# Editing a minibinder against YgaV

The target was YgaV, a putative helix-turn-helix transcriptional regulator from the Rhizobium/Agrobacterium group.

Target sequence: MPNDTNFDDEARLLALLANEKRLLIAGLLLDNELNVGELAKRVGLSQSALSQHLARLREGKVVTTRRDAQTIYYSTTHYGVRKILATLSEIYDQSTATLRNAS

Starting minibinder, 81 residues: SNADEKAKLFTLEEIQDAHKFLLSLQSGYGGLIRKASEAEKAGKISPEEAEELRAKFEAKRAHVEKLIKVVEAMIAAKRRQ

The predicted pose of the binder on its target:
Amino acid sequence: MPNDTNFDDEARLLALLANEKRLLIAGLLLDNELNVGELAKRVGLSQSALSQHLARLREGKVVTTRRDAQTIYYSTTHYGVRKILATLSEIYDQSTATLRNAS
Amino acid sequence: SNADEKAKLFTLEEIQDAHKFLLSLQSGYGGLIRKASEAEKAGKISPEEAEELRAKFEAKRAHVEKLIKVVEAMIAAKRRQ
């Protein structure tokens, strides 16, 4: 029976992603493979501040890296990131029209 | 416990932020349940549609409530450190 271990992993992911910038970063990396410079531009952070967030996400195994020559690219396939974003969309992007016609 | 071990990876502030986030999700699902009932009362959706939406959102809120309990245990564990 899934129990404390299953929910502990979800709670840990939420602790990593409750930060507004880390959630944005994780969301961008679901659909894109990006280097630090590209990601910093999209998030509006210095590369130093971004690197600290990426280190936390990598330490938490939310993102992975790929090296291409001198460039490191970040991405994620973490299903929990997709679930959290879907949950937020359901709560905050759902409208009266969605309730009227949603299925 | 496993919650105690995993709490060591985070600051108390980070765990408290997760707690606040989860409380906002709990409240958000409560709002969606109320909106389904209001839409039914206004004739915008059928009673059957309203019950399906309420049941769906109640199940999701219950899941969030279990996560809240885990995070509260992590907070307690962190304060023992």

The site was largely helical, with nonpolar target residues such as F7, L14, A15, L88 and I91 alongside charged ones such as R22, R56 and E90. All three binder helices touched it. The structures here were modeled, and every effect on binding should be read as a prediction rather than a measurement.

A script made each design by editing the parent sequence, meaning the best binder up to that point.

## 1. F21L/F57Y

Predicted affinity rose with F21L/F57Y. In binder helix 2, F21 had rested against target L14, I84 and L88, whereas the smaller leucine met target A18. In helix 3, Y57 lay against target E90, as the phenylalanine had.

Hydrogen bonds also appeared from the binder's L9 backbone to target R56 and from binder S24 to target Y92, suggesting that the binder had settled differently. Neither edit could be credited alone, and both entered the parent sequence.

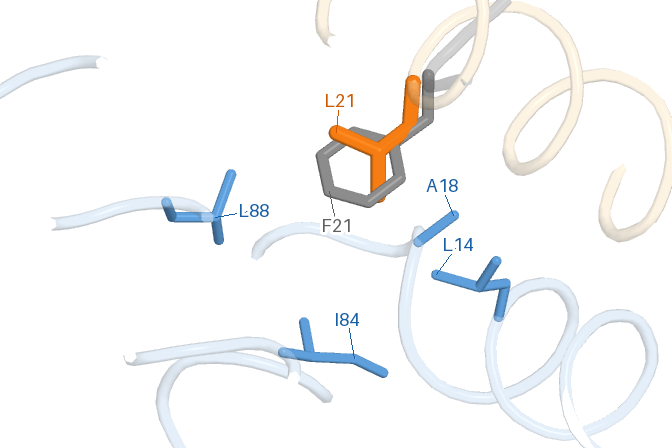
F21L beside target L14, A18, I84 and L88, with the old side chain in gray, the new one in orange and target residues in blue. Throughout, dashed lines are the polar contacts of just the one model drawn; the text follows the consensus of the predictions, so the two can differ.

## 2. K60L/H63I

K60L/H63I sent computed binding sharply down. From binder helix 3, K60 had formed a salt bridge with target E90, while H63 had touched target F7 and hydrogen-bonded to E10. The edited binder could not be placed reliably. Neither new side chain can hydrogen-bond to a glutamate, a plausible cost at either position.

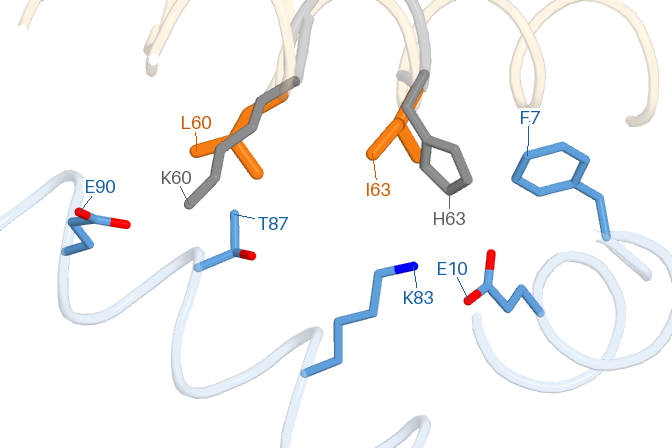
K60L and H63I with target F7, E10, K83, T87 and E90.

## 3. K41R

K41R scored about level with the parent sequence and was not kept. Neither lysine nor arginine made lasting contact with the target from this spot in binder helix 2, and the positive charge was preserved.

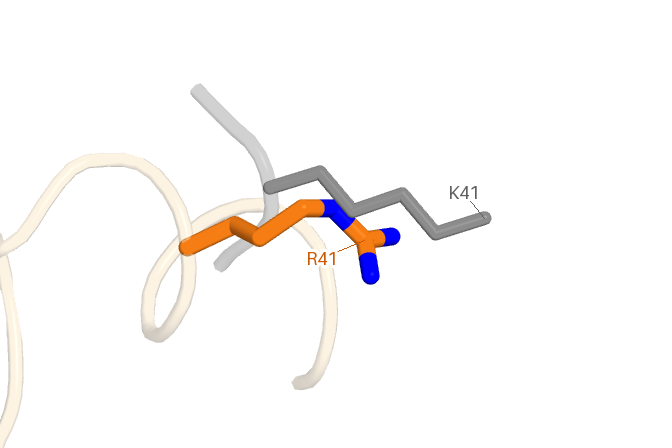
K41R, with no target residue near enough to draw.

## 4. A36V

With A36V, predicted affinity held roughly steady. Valine added bulk to binder helix 2 but, like alanine, did not consistently reach the target. The parent sequence kept A36.

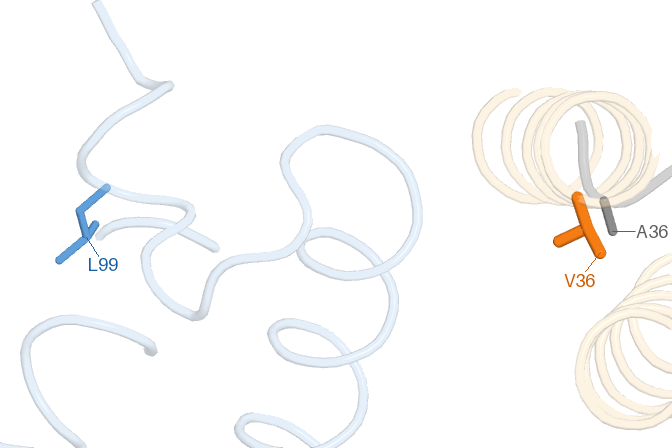
A36V and target L99.

## 5. I15M/A39E

I15M/A39E underperformed in silico. Neither position in binder helix 2 engaged the target steadily before or after, although binder L25 lost its contact with target T87. The effect may have been indirect, and the contacts did not reveal which edit mattered.

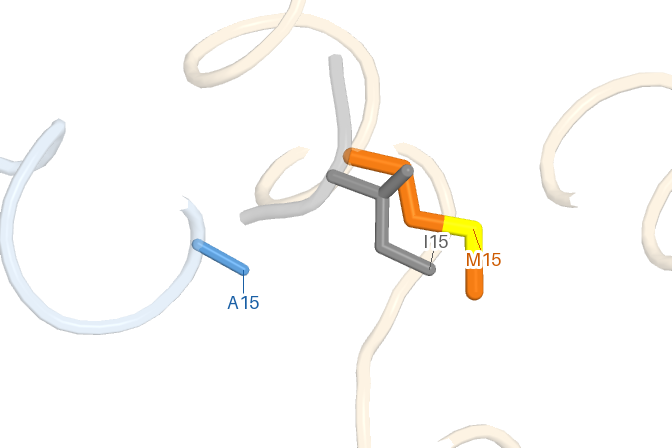
I15M near target A15.

## 6. E14A/A18G

Predicted affinity fell steeply after E14A/A18G. In binder helix 2, E14 had formed salt bridges with target R22 and R56, and A18 had nestled against target L14 and A15. No dependable model of the new complex emerged. Alanine removes the charge that paired with the arginines, while glycine gives up a methyl group and tends to loosen helices, so either edit could have hurt.

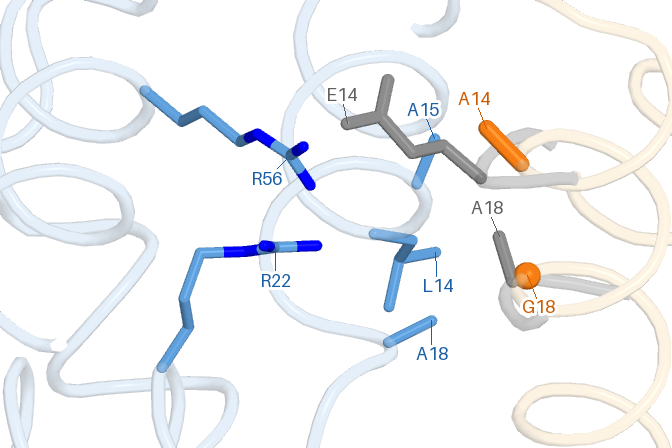
E14A and A18G among target L14, A15, A18, R22 and R56.

## 7. L32A

The single edit L32A scored far below the parent sequence. Binder L32, in helix 2, had leaned on target I91, and with alanine there the binder's placement became uncertain. A methyl group was probably too short to maintain this nonpolar contact.

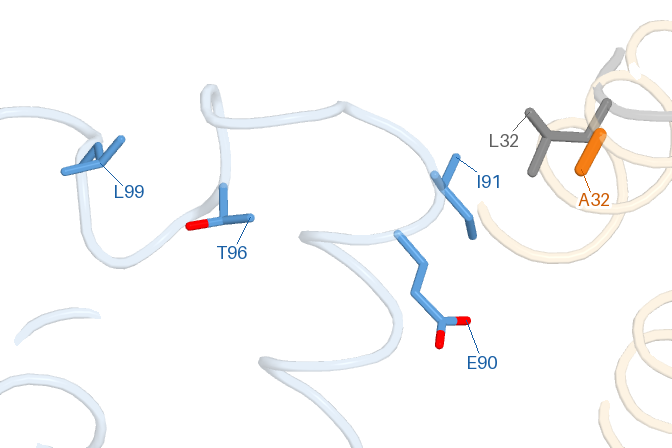
L32A with target E90, I91, T96 and L99.

## 8. L25M

Computed binding was essentially unchanged by L25M. The leucine in binder helix 2 had touched target T87 and I91, and methionine reached L88 as well. Meanwhile, binder K60 lost its close packing against target E90. The wider reach brought no net benefit, and the edit was dropped.

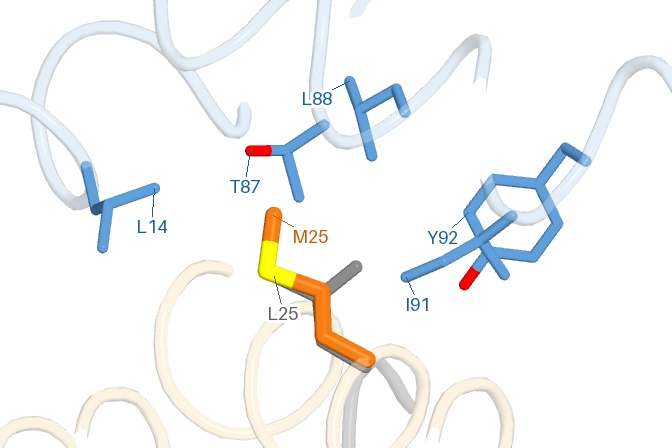
L25M among target L14, T87, L88, I91 and Y92.

## 9. L25F

L25F outperformed the parent sequence in silico and was carried forward. Phenylalanine kept the contacts with target T87 and I91 and added L88. Binder K60 again lay less snugly against target E90, though their salt bridge survived.

Methionine had reached the same residues, so the contacts alone did not explain the gain. A broad, rigid ring may have filled the space better than a flexible chain, with less freedom to lose on binding.

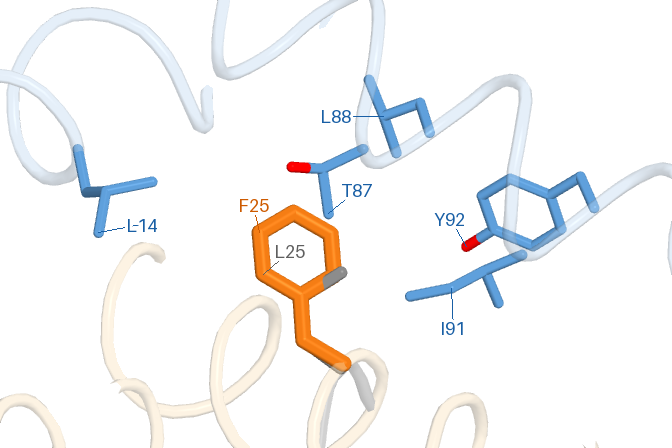
L25F among target L14, T87, L88, I91 and Y92.

## 10. L32T

L32T brought a large fall in predicted affinity. Binder L32 by now lay against both E90 and I91 of the target, and the threonine version yielded no trustworthy bound arrangement. Threonine is shorter, more polar and less suited to a helix. Like L32A, this suggested a need for leucine's nonpolar reach.

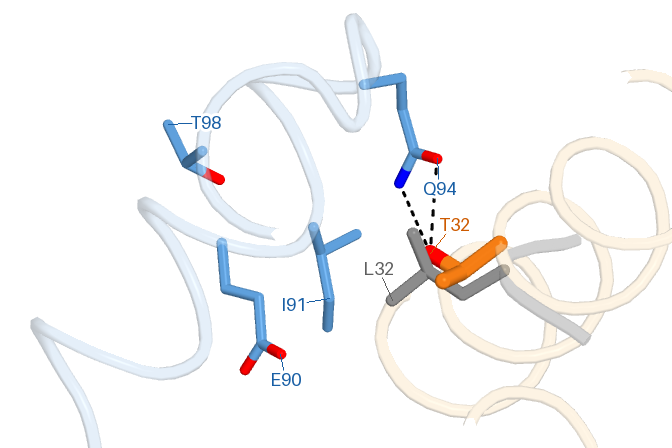
L32T beside target E90, I91, Q94 and T98.

## 11. L9F/K60Y

Computed binding went far down with L9F/K60Y. Position 9 in binder helix 1 kept its hydrogen bond to target R56, which used the binder's backbone. At position 60, the salt bridge to target E90 gave way to a glancing tyrosine contact, and binder Y29 lost its hydrogen bond to the same glutamate. Depriving E90 of these partners was the likelier cause, but K60Y was never tested alone.

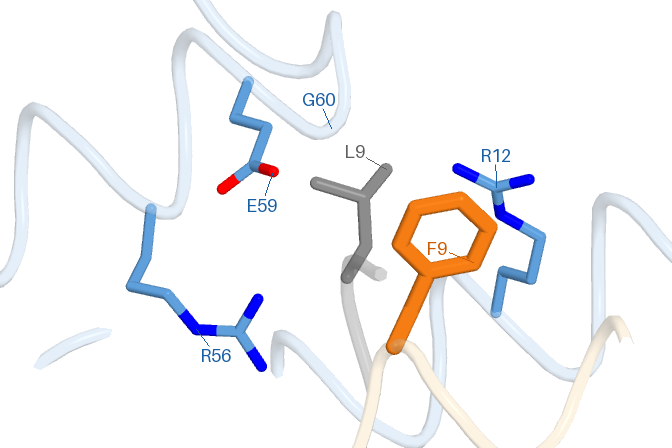
L9F with target R12, R56, E59 and G60.

## 12. K35R

K35R performed much like the parent sequence in silico. The lysine in binder helix 2 had only grazed target Q94, whereas arginine settled against L99. Target E90 gained packing from binder K60 and lost it from binder L32. These shifts may have canceled out, and K35 stayed.

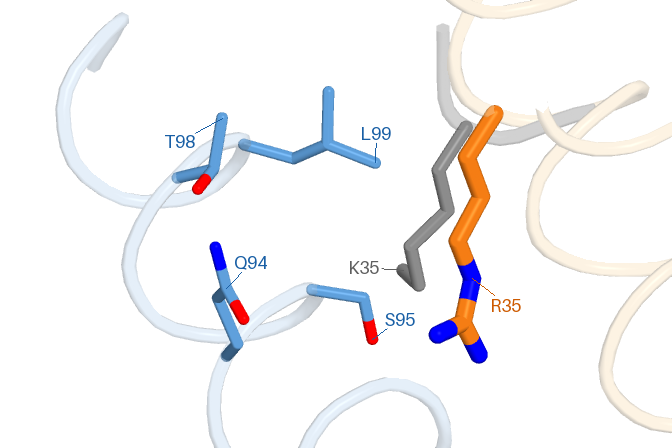
K35R near target Q94, S95, T98 and L99.

## 13. Y57L

Y57L scored below the parent sequence. The tyrosine in binder helix 3 had rested on target E90, but leucine merely brushed E90 and A102. Both phenylalanine and tyrosine had made the fuller contact, so an aromatic ring seemed better able to span the gap.

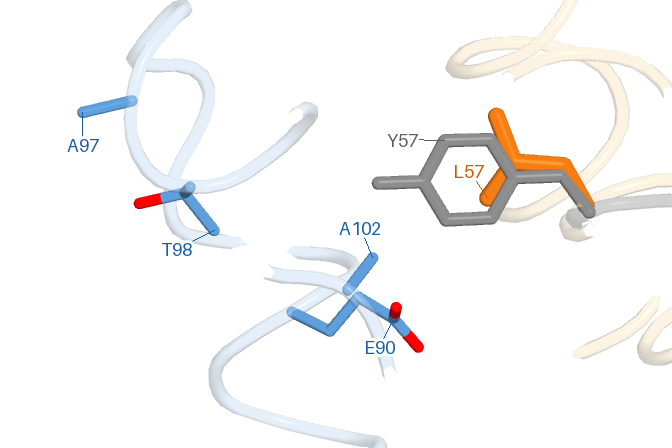
Y57L with target E90, A97, T98 and A102.

## 14. L32R/I45W

The L32R/I45W design underperformed by a wide margin in silico. Binder R32 hydrogen-bonded to the backbone of target E90, replacing leucine's close fit against E90 and I91. Position 45, in a binder loop, had no stable target contact with either side chain, and binder L21 lost touch with target A18.

The new hydrogen bond probably could not repay the lost packing, in keeping with the other edits at position 32, although the bulky tryptophan may have contributed.

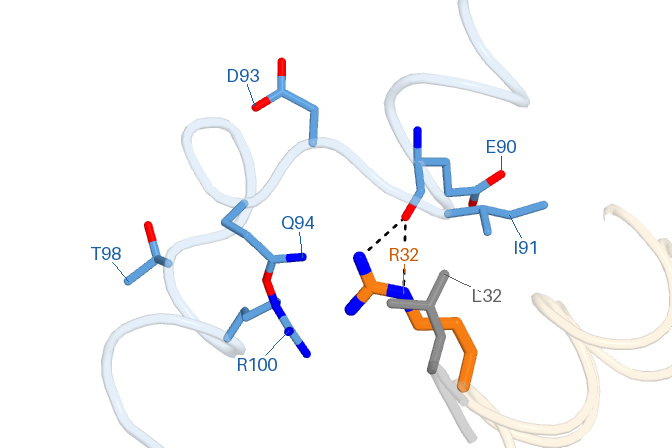
L32R among target E90, I91, D93, Q94, T98 and R100.

## 15. K6M

Computed binding went up with K6M, which joined the parent sequence. The lysine in binder helix 1 had only skimmed target R12, while methionine lay against both D8 and R12. The edit likely relieved repulsion between positive charges and supplied a flexible, neutral chain that could fit along the carbon portions of those residues.

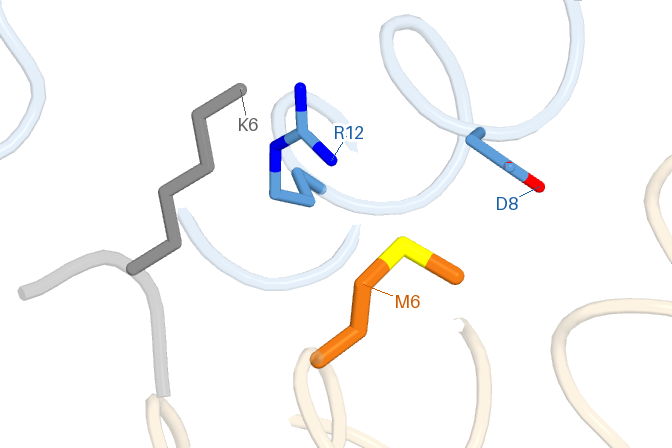
K6M beside target D8 and R12, with the old binder overlaid on the new pose.

## 16. E14F

After E14F, predicted affinity fell heavily. Binder F14 still touched target R22 and R56, but the salt bridges were gone, and binder F10 lost its contact with R56. Aromatic rings can interact favorably with arginine, yet here that appeared a poor substitute for a negative charge.

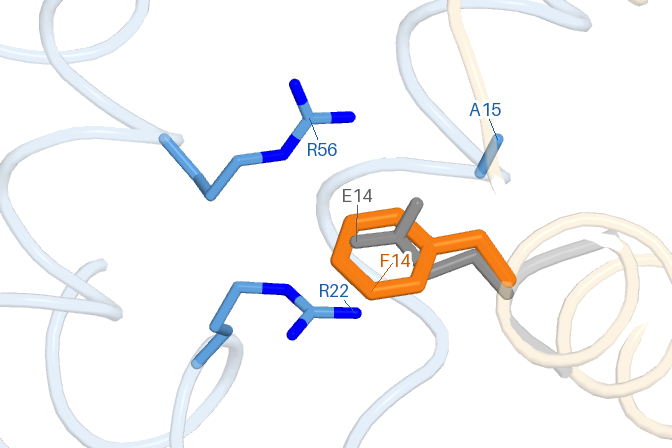
E14F with target A15, R22 and R56.

## The final design

Design 15 was the best overall. It carried K6M/F21L/L25F/F57Y and scored far above the starting binder, with a confidently predicted interface.

Final sequence: SNADEMAKLFTLEEIQDAHKLLLSFQSGYGGLIRKASEAEKAGKISPEEAEELRAKYEAKRAHVEKLIKVVEAMIAAKRRQ

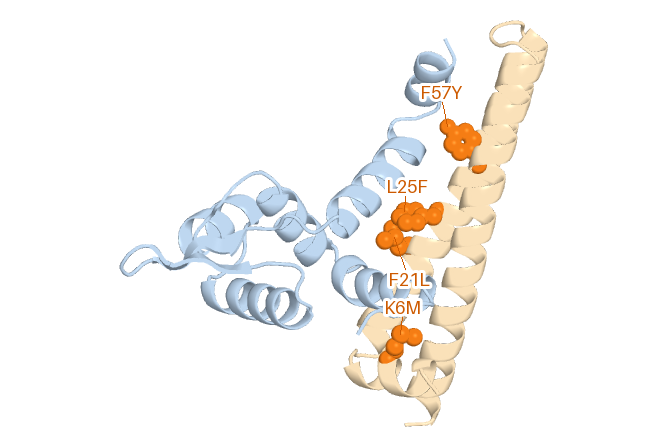
The final complex, with the target in pale blue, the binder in pale orange and the side chains changed from the start as orange spheres.

## What YgaV wants from a binder

The predictions favored a nonpolar face on binder helix 2. Binder A18, L21 and L22 covered the target's L14, A15 and A18 patch, while binder F25, Y29 and L32 gathered around target I91. Phenylalanine did best among the residues tried at 25, as did leucine at 32. Elsewhere, the models preferred methionine to lysine at binder position 6, beside target R12, and tyrosine to leucine at 57.

They also favored complementary charges: glutamate at binder position 14 for target R22 and R56, and probably lysine at 60 for target E90. The case for K60, like that for binder H63 as a hydrogen-bond partner of target E10, rested on paired edits.

By these predictions, the things to avoid were a short or polar side chain at binder position 32, a positive charge beside target R12, and trading a salt bridge for uncharged bulk.